# Reading substitutions in an 87-residue minibinder against a Rogerhendrixvirus acetyltransferase

The target is an acetyltransferase from an unclassified Rogerhendrixvirus, and the sequence below may be only one domain of it. Every structure and every binding effect described here is computed; none has been measured.

Target sequence: MSEWVDNYEHRVDPNRSPRALELLELLEYEYIGMYGEPDPDPDGGLQRAYGAHGDTVLALYRKKAVGIAGVVLEELNGRKVATLHRMFVIYPMRGRGIASGLLRECEIGAKGLGAKALYLETGVTQTSAIALYRSHGYQPVDPFGFYADQPTSIFLGKAL

Starting design: MSEEEREAYIEELYELIEELKEELREAGFPERVVEYVGRRFERRAERVEDEEQFESAKVLLKLDVKQIIELRKKYPGQNFWKRFIRR

Structure prediction before any mutation:
Amino acid sequence: MSEWVDNYEHRVDPNRSPRALELLELLEYEYIGMYGEPDPDPDGGLQRAYGAHGDTVLALYRKKAVGIAGVVLEELNGRKVATLHRMFVIYPMRGRGIASGLLRECEIGAKGLGAKALYLETGVTQTSAIALYRSHGYQPVDPFGFYADQPTSIFLGKAL
Amino acid sequence: MSEEEREAYIEELYELIEELKEELREAGFPERVVEYVGRRFERRAERVEDEEQFESAKVLLKLDVKQIIELRKKYPGQNFWKRFIRR
Repeated sequence: MSEWVDNYEHRVDPNRSPRALELLELLEYEYIGMYGEPDPDPDGGLQRAYGAHGDTVLALYRKKAVGIAGVVLEELNGRKVATLHRMFVIYPMRGRGIASGLLRECEIGAKGLGAKALYLETGVTQTSAIALYRSHGYQPVDPFGFYADQPTSIFLGKAL
Repeated sequence: MSEEEREAYIEELYELIEELKEELREAGFPERVVEYVGRRFERRAERVEDEEQFESAKVLLKLDVKQIIELRKKYPGQNFWKRFIRR
């Protein structure tokens, strides 16, 4: 566990938790800054990452939420899998292992929901994120989801 | 804090929000995005209950806009369909 995380809170309701909503709003502002608009993918958020169909995880430090990520259950070719969404750490806390911890906790959450693999999509220019995932054993997979036909996207996956 | 004092704080935040929206327009964001951000800022302003929250909101709204603008300058011409295209 990172010395900058006191605990990870699983099963957070991303549609009602003030702390989750605040972090997701900050991520949307990051998207607006970087890309000029909020994310157009209607399924890219965490609205389904709760209950029987997902797990939203907060990283907490000194009672403050400093990071978030979530997983959503999917079925692909008759197999139960999950997709990772909205990995975000607040700027002052980056470079401290928090994203690695969130990723590991999301793998635990996805496995606990019965998923056999965890998949994700990210932009080809997200070199820090790509390095993070590759260091945790993620490998290229076939495209999926809203950005599946975009050459600007990388699709990675890991067996759980 | 009296209701009159709270309403005065909220009005001051709305004035700041209009200034920040103009900064976003000057940075080149389309009106739909400016209004998207503005509505979220206004919801935050309406939740202010005391002077400490008011001072915090003023700082955080300014920082949010500064970050949005700095990132836009860093990633010119990028969008969700061309996220890796440089220049």

The starting design lays two helices and a loop over one face of the target. That face is built from a stretch of helix between E22 and Y35, the loop that follows it (G36 to P40), and a second patch around T125 and F146 to P151. It mixes greasy side chains with many acidic ones.

Helix 2 of the binder supplies R32, V33, Y36, V37, R40, F41 and R44. R32 forms a salt bridge with the target's E37 and R44 forms one with E25, while V37 and F41 rest on Y29. Helix 3 supplies D64 and I68, both against Y29, then L71 and R72 near G33 and M34. R72 is the busiest polar residue: its backbone pairs with the backbone of G33, and its side chain hydrogen-bonds to the backbone of M34. In the loops, F29 sits on I32 and G36, F80 fills a broad pocket from Y31 to Y147, and W81 covers P40, F146, Y147 and Q150.

## P30I/F84L

This design swaps two loop residues, P30 to isoleucine and F84 to leucine. Predicted binding is unchanged, so the starting design remains the working design. In the starting design P30 only grazes the target's G36 and F84 only grazes T152. Neither I30 nor L84 keeps a lasting contact. Both positions lie at the margin of the interface, which probably explains why little changes.

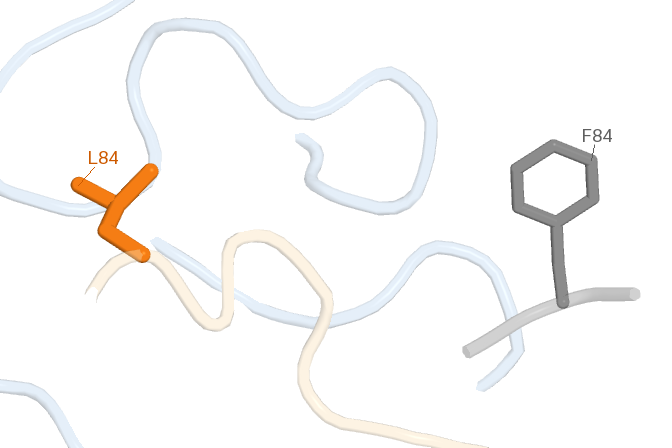
F84L in close-up, with the old side chain in gray and the new one in orange, the old binder being laid onto the new pose; no target residue is close enough to be drawn. Only one of the repeated predictions is pictured each time, with dashes for its possible hydrogen bonds; the text goes by what most predictions agree on, which may be fewer bonds.

## W81K

Here the loop tryptophan W81 becomes lysine. The substitution is predicted to be harmless, with no real gain or loss, and the working design stays as it is. W81 covers P40, F146, Y147 and Q150 on the target, whereas K81 only brushes Q150. That is a large aromatic surface to give up. The binder's R83 now rests on Y147 and T152, which may make up for part of it.

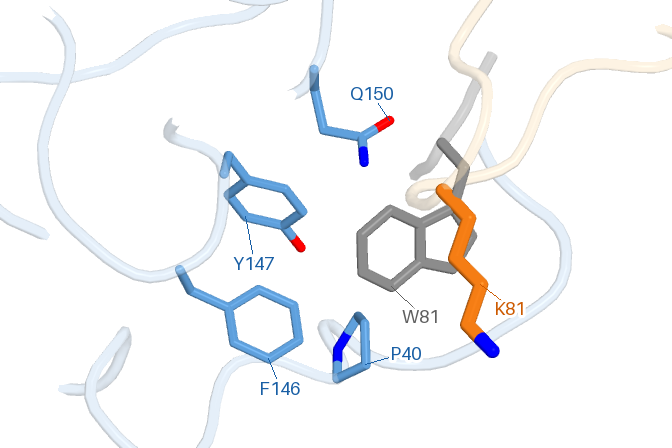
W81K in close-up, with the target's P40, F146, Y147 and Q150.

## N79T/I85K

Two more loop residues change together: N79 to threonine and I85 to lysine. This design is expected to be a stronger binder than the starting design, and it becomes the working design. The new side chains do not show why. T79 skims the target's Y35 just as N79 did, and position 85 has no lasting contact before or after. What changes is nearby: Q78 now hydrogen-bonds to T125 and to the backbone of M34, and the backbone of K82 hydrogen-bonds to Q150. The gain may come from this better-anchored loop, but the two substitutions cannot be separated.

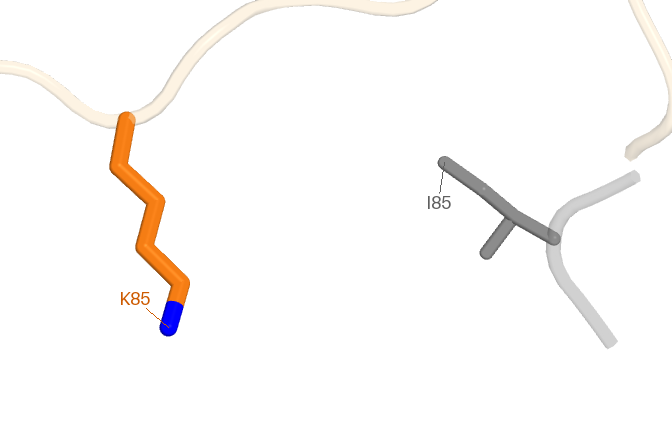
I85K in close-up, the old binder laid onto the new pose; no target residue is close enough to be drawn.

## D64I

On helix 3, D64 is replaced by isoleucine, on top of T79 and K85. The substitution is predicted to stabilize the complex, and the design carrying it becomes the working design. D64 touches only the target's Y29; I64 rests on both L26 and Y29. Nearby, R44 adds a salt bridge with E22 and I68 reaches G33, while F84 loses a contact with P151. The likely reason is that a greasy side chain suits L26 and Y29 better than a charged one. As a single substitution, this one can take the credit itself.

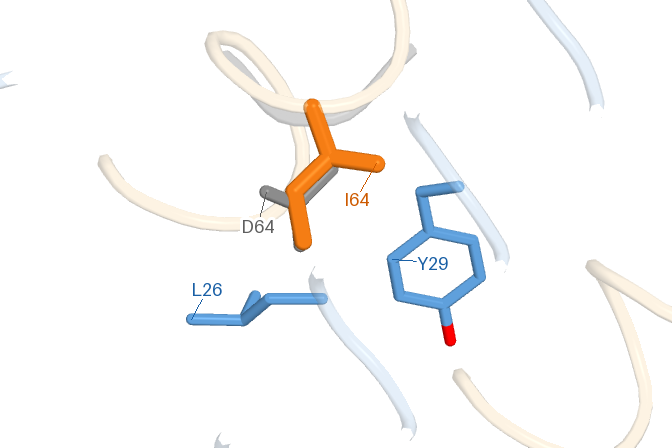
D64I in close-up, with the target's L26 and Y29.

## R32N/Y36H

Two helix 2 residues change, R32 to asparagine and Y36 to histidine. Predicted binding comes out level with the working design, which is kept. N32 loses the salt bridge with the target's E37 and finds no lasting contact in its place. H36 keeps P38, gives up I32 and hydrogen-bonds to E28, and the binder's R40 also forms a salt bridge with E28. These new polar contacts may offset the lost one.

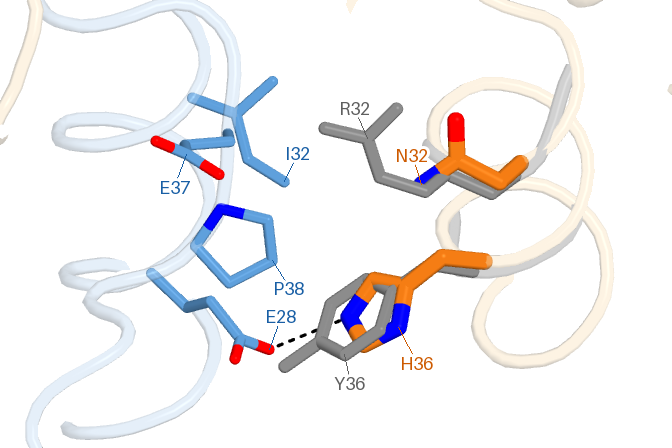
Y36H and R32N in close-up, with the target's E28, I32, E37 and P38.

## Y36F

Y36 becomes phenylalanine, which amounts to removing its hydroxyl group. The complex is predicted to be neither stabilized nor destabilized, and the working design stands. F36 still sits on the target's I32 and P38, and it adds E28. Since Y36 makes no hydrogen bond to the target in the working design, the hydroxyl probably has little to contribute here.

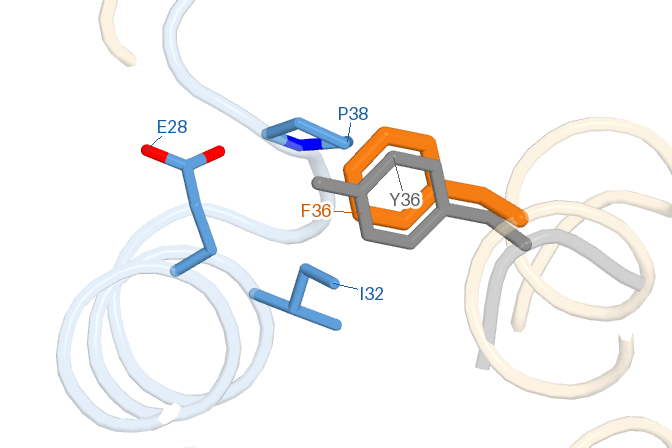
Y36F in close-up, with the target's E28, I32 and P38.

## R40L/I68Q

This design puts leucine at position 40 on helix 2 and glutamine at position 68 on helix 3. It is expected to be a weaker binder, so the working design is retained. L40 leaves the target's E25 and moves onto Y29. Q68 keeps Y29 and G33 and gains a hydrogen bond to the backbone of Y29, but it loses I32. A polar side chain is probably a poor replacement for isoleucine in this greasy spot, though the pairing leaves R40L's share open.

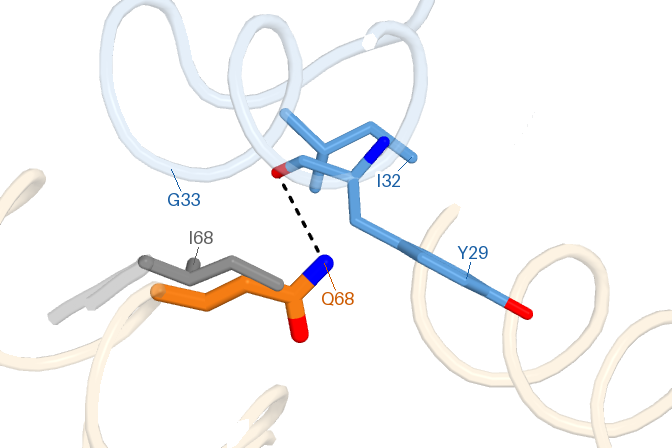
I68Q in close-up, with the target's Y29, I32 and G33.

## F41Y/F84H

F41 on helix 2 gains a hydroxyl by becoming tyrosine, and F84 in the loop becomes histidine. The pair is predicted to be harmful, and the working design does not change. The contacts explain little of this. Y41 still rests on the target's Y29, and position 84 has no lasting contact either way. The one recorded loss is the hydrogen bond between the binder's Q78 and T125.

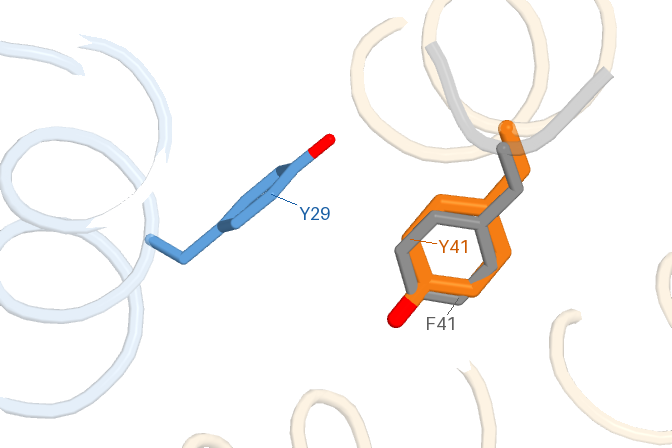
F41Y in close-up, with the target's Y29.

## R44Y/Q78Y

Tyrosine replaces both R44 on helix 2 and Q78 in the loop. Predicted binding is reduced, and the working design carries on. R44 holds salt bridges with the target's E22 and E25; Y44 merely grazes E25 and Y29. Y78 still covers T125 but loses the hydrogen bond to it, along with the contact with Y35. R40 picks up a salt bridge with E25, evidently not enough to compensate. Losing a positive charge beside two glutamates is a plausible cause, but Q78Y may share the blame.

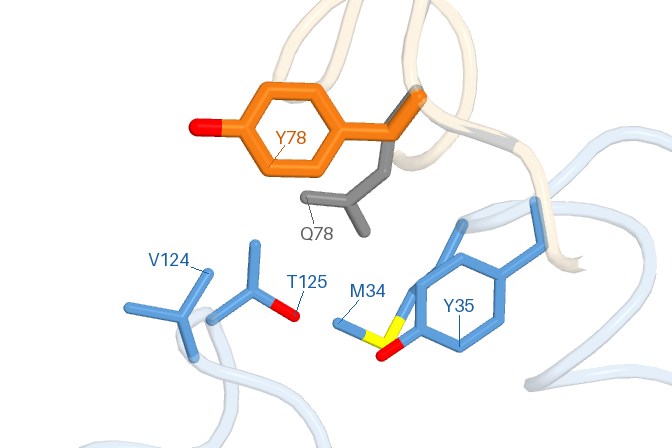
Q78Y in close-up, with the target's M34, Y35, V124 and T125.

## V33T/W81K

V33 on helix 2 becomes threonine, and W81 again becomes lysine, this time in the current working design. The pair is predicted to be harmless, and the working design is unaltered. T33 still rests on the target's I32 and gives up E37, while its side chain hydrogen-bonds to the backbone of G36. K81 covers F146, Y147 and Q150 and hydrogen-bonds to the backbone of F146. Threonine is close to valine in size, which may be why the swap is tolerated.

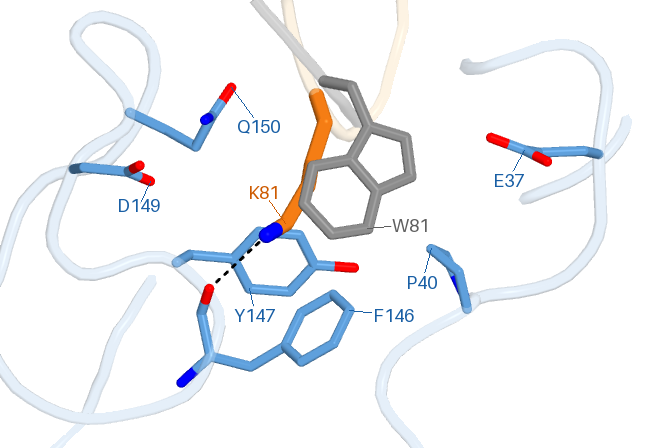
W81K in close-up, with the target's E37, P40, F146, Y147, D149 and Q150.

## R40G/L63E

R40 on helix 2 is cut back to glycine, and L63 on helix 3 becomes glutamate. No meaningful change in binding is predicted, and the working design stays put. R40 rests on the target's E25, while G40 barely reaches E25 and Y29. Position 63 has no lasting contact with either residue. The R40 side chain apparently adds little that the complex depends on.

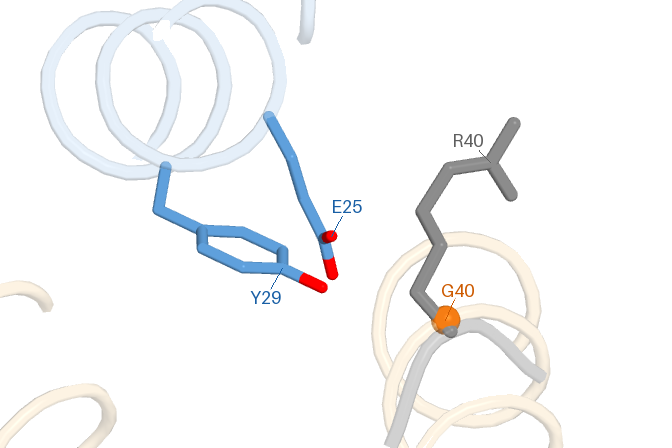
R40G in close-up, with the target's E25 and Y29.

## K82E

In the loop, K82 becomes glutamate, reversing its charge. The substitution is predicted to be neither helpful nor harmful, and the working design remains. The contact here is a hydrogen bond from the binder's own backbone to the target's Q150, and E82 keeps it. Because the side chain takes no part in that bond, its charge probably matters little.

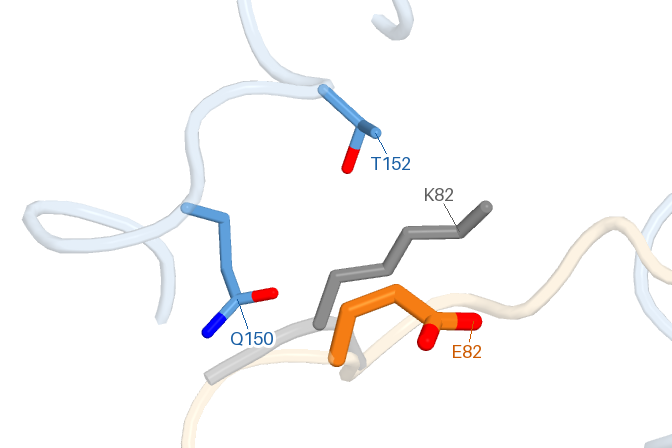
K82E in close-up, with the target's Q150 and T152.

## Y36M/R72S

Y36 on helix 2 becomes methionine and R72 on helix 3 becomes serine. Together they are predicted to destabilize the complex, and the working design is kept. M36 holds the same two target residues as Y36, I32 and P38. S72 keeps the backbone pairing with G33 but loses the side-chain hydrogen bond to the backbone of M34 and the cover over G33 and G36. The binder also shifts in its pose. Serine is probably too short to do arginine's work, although Y36M cannot be cleared.

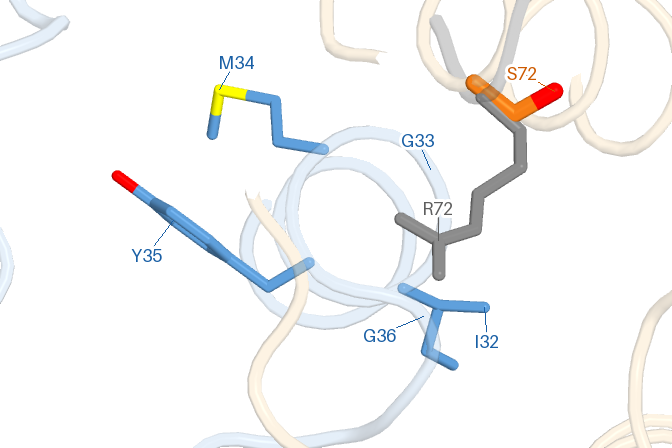
R72S in close-up, with the target's I32, G33, M34, Y35 and G36.

## R40F/R44V

Two helix 2 arginines become greasy, R40 to phenylalanine and R44 to valine. This design is expected to be a much weaker binder, and the working design holds. F40 stays on the target's E25 and adds Y29. V44 has no lasting contact, so both salt bridges, to E22 and E25, are gone. I64 also loses L26, and I68 loses G33. Removing positive charge from an acidic patch likely hurts, but the split between the two substitutions is unknown.

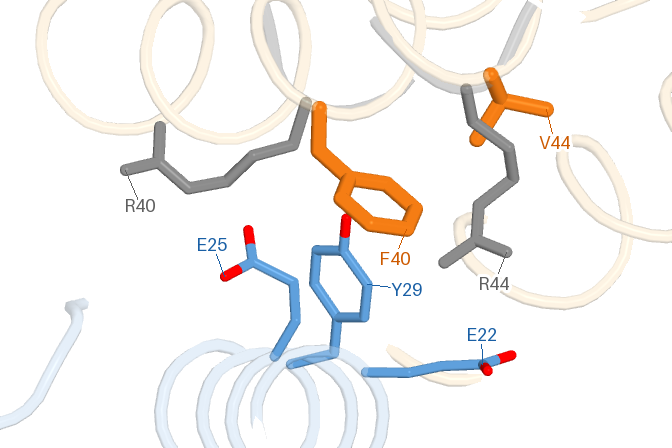
R40F and R44V in close-up, with the target's E22, E25 and Y29.

## V33N

V33 becomes asparagine, with nothing else altered. Predicted binding is reduced, and the working design is unchanged. N33 makes a side-chain hydrogen bond to the backbone of the target's G36, as T33 did, but it no longer rests on I32 or E37. The binder's R32 also loses its salt bridge with E37. Losing the greasy contact with I32, which T33 kept, is the likeliest reason.

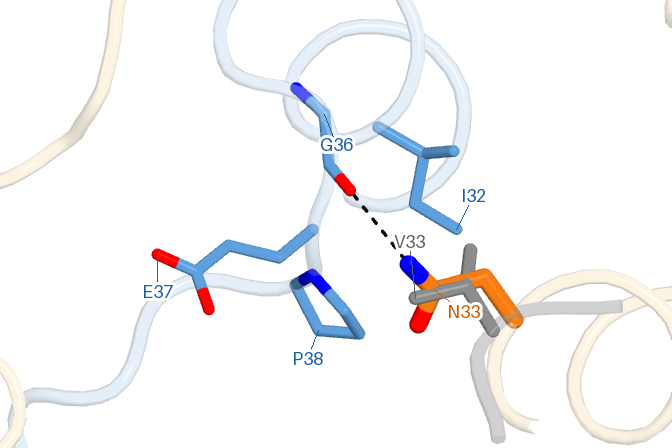
V33N in close-up, with the target's I32, G36, E37 and P38.

## I64K/R72L

On helix 3, I64 becomes lysine and R72 becomes leucine. The pair is predicted to be strongly destabilizing, and the working design is not replaced. K64 gains a salt bridge with the target's E25 but gives up L26 and Y29. L72 only grazes L26, having lost every contact R72 made with G33, M34 and G36. The binder settles in a different pose, so the harm cannot be assigned to one residue.

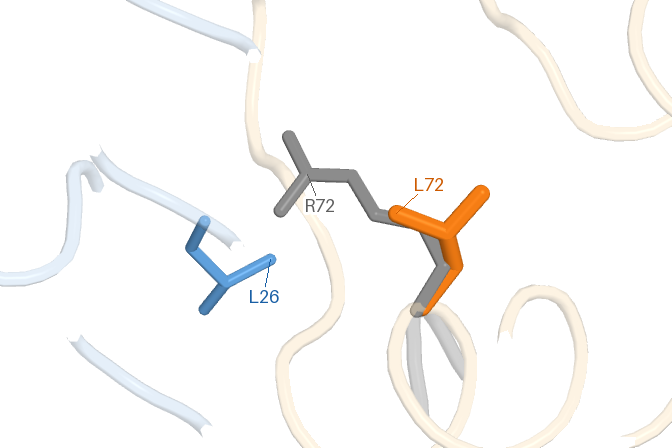
R72L in close-up, the old binder laid onto the new pose, with the target's L26.

## The final design

The best design overall is the starting design plus N79T, I85K and D64I. It is predicted to bind far better than the starting design, and its modelled interface is confident.

Final design: MSEEEREAYIEELYELIEELKEELREAGFPERVVEYVGRRFERRAERVEDEEQFESAKVLLKLIVKQIIELRKKYPGQTFWKRFKRR

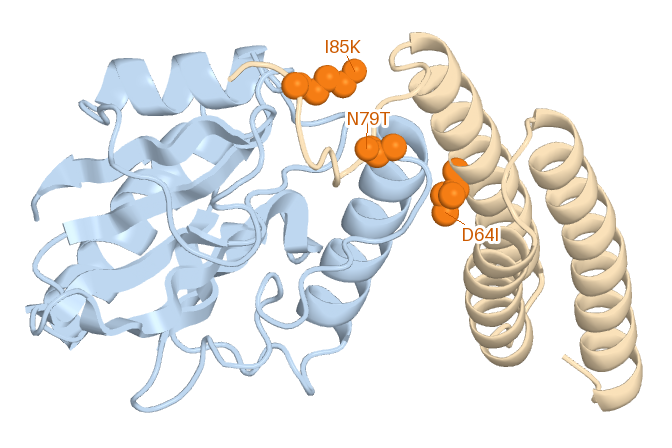
The whole final complex, with the target in pale blue, the binder in pale orange and the side chains that differ from the start as orange spheres.

## What this target wants from a binder

The predictions favor a greasy strip facing the target's L26, Y29, I32 and G33. Position 64 gives the clearest lesson: isoleucine beats aspartate there on its own. Lysine at 64 fares badly despite a new salt bridge, though only alongside R72L. Position 68 also seems to prefer a greasy residue, with the same kind of doubt. Position 33 needs a side chain that keeps its hold on I32, so valine or threonine serves and asparagine does not.

The predictions also favor arginine at 44, facing E22 and E25, and at 72, reaching the backbone of M34. Both replacements at each position come out worse, but always with a partner substitution. Charge is less critical elsewhere: R40 can shrink to glycine, and the R32 salt bridge can go when Y36H comes with it.

Position 36 accepts phenylalanine, and histidine alongside R32N. W81 can become lysine, and K82 can become glutamate because its backbone makes the contact. The loop changes N79T and I85K help as a pair, for reasons the contacts only suggest. What to avoid is a polar swap that gives up greasy contact with I32, or the loss of the arginines at 44 and 72.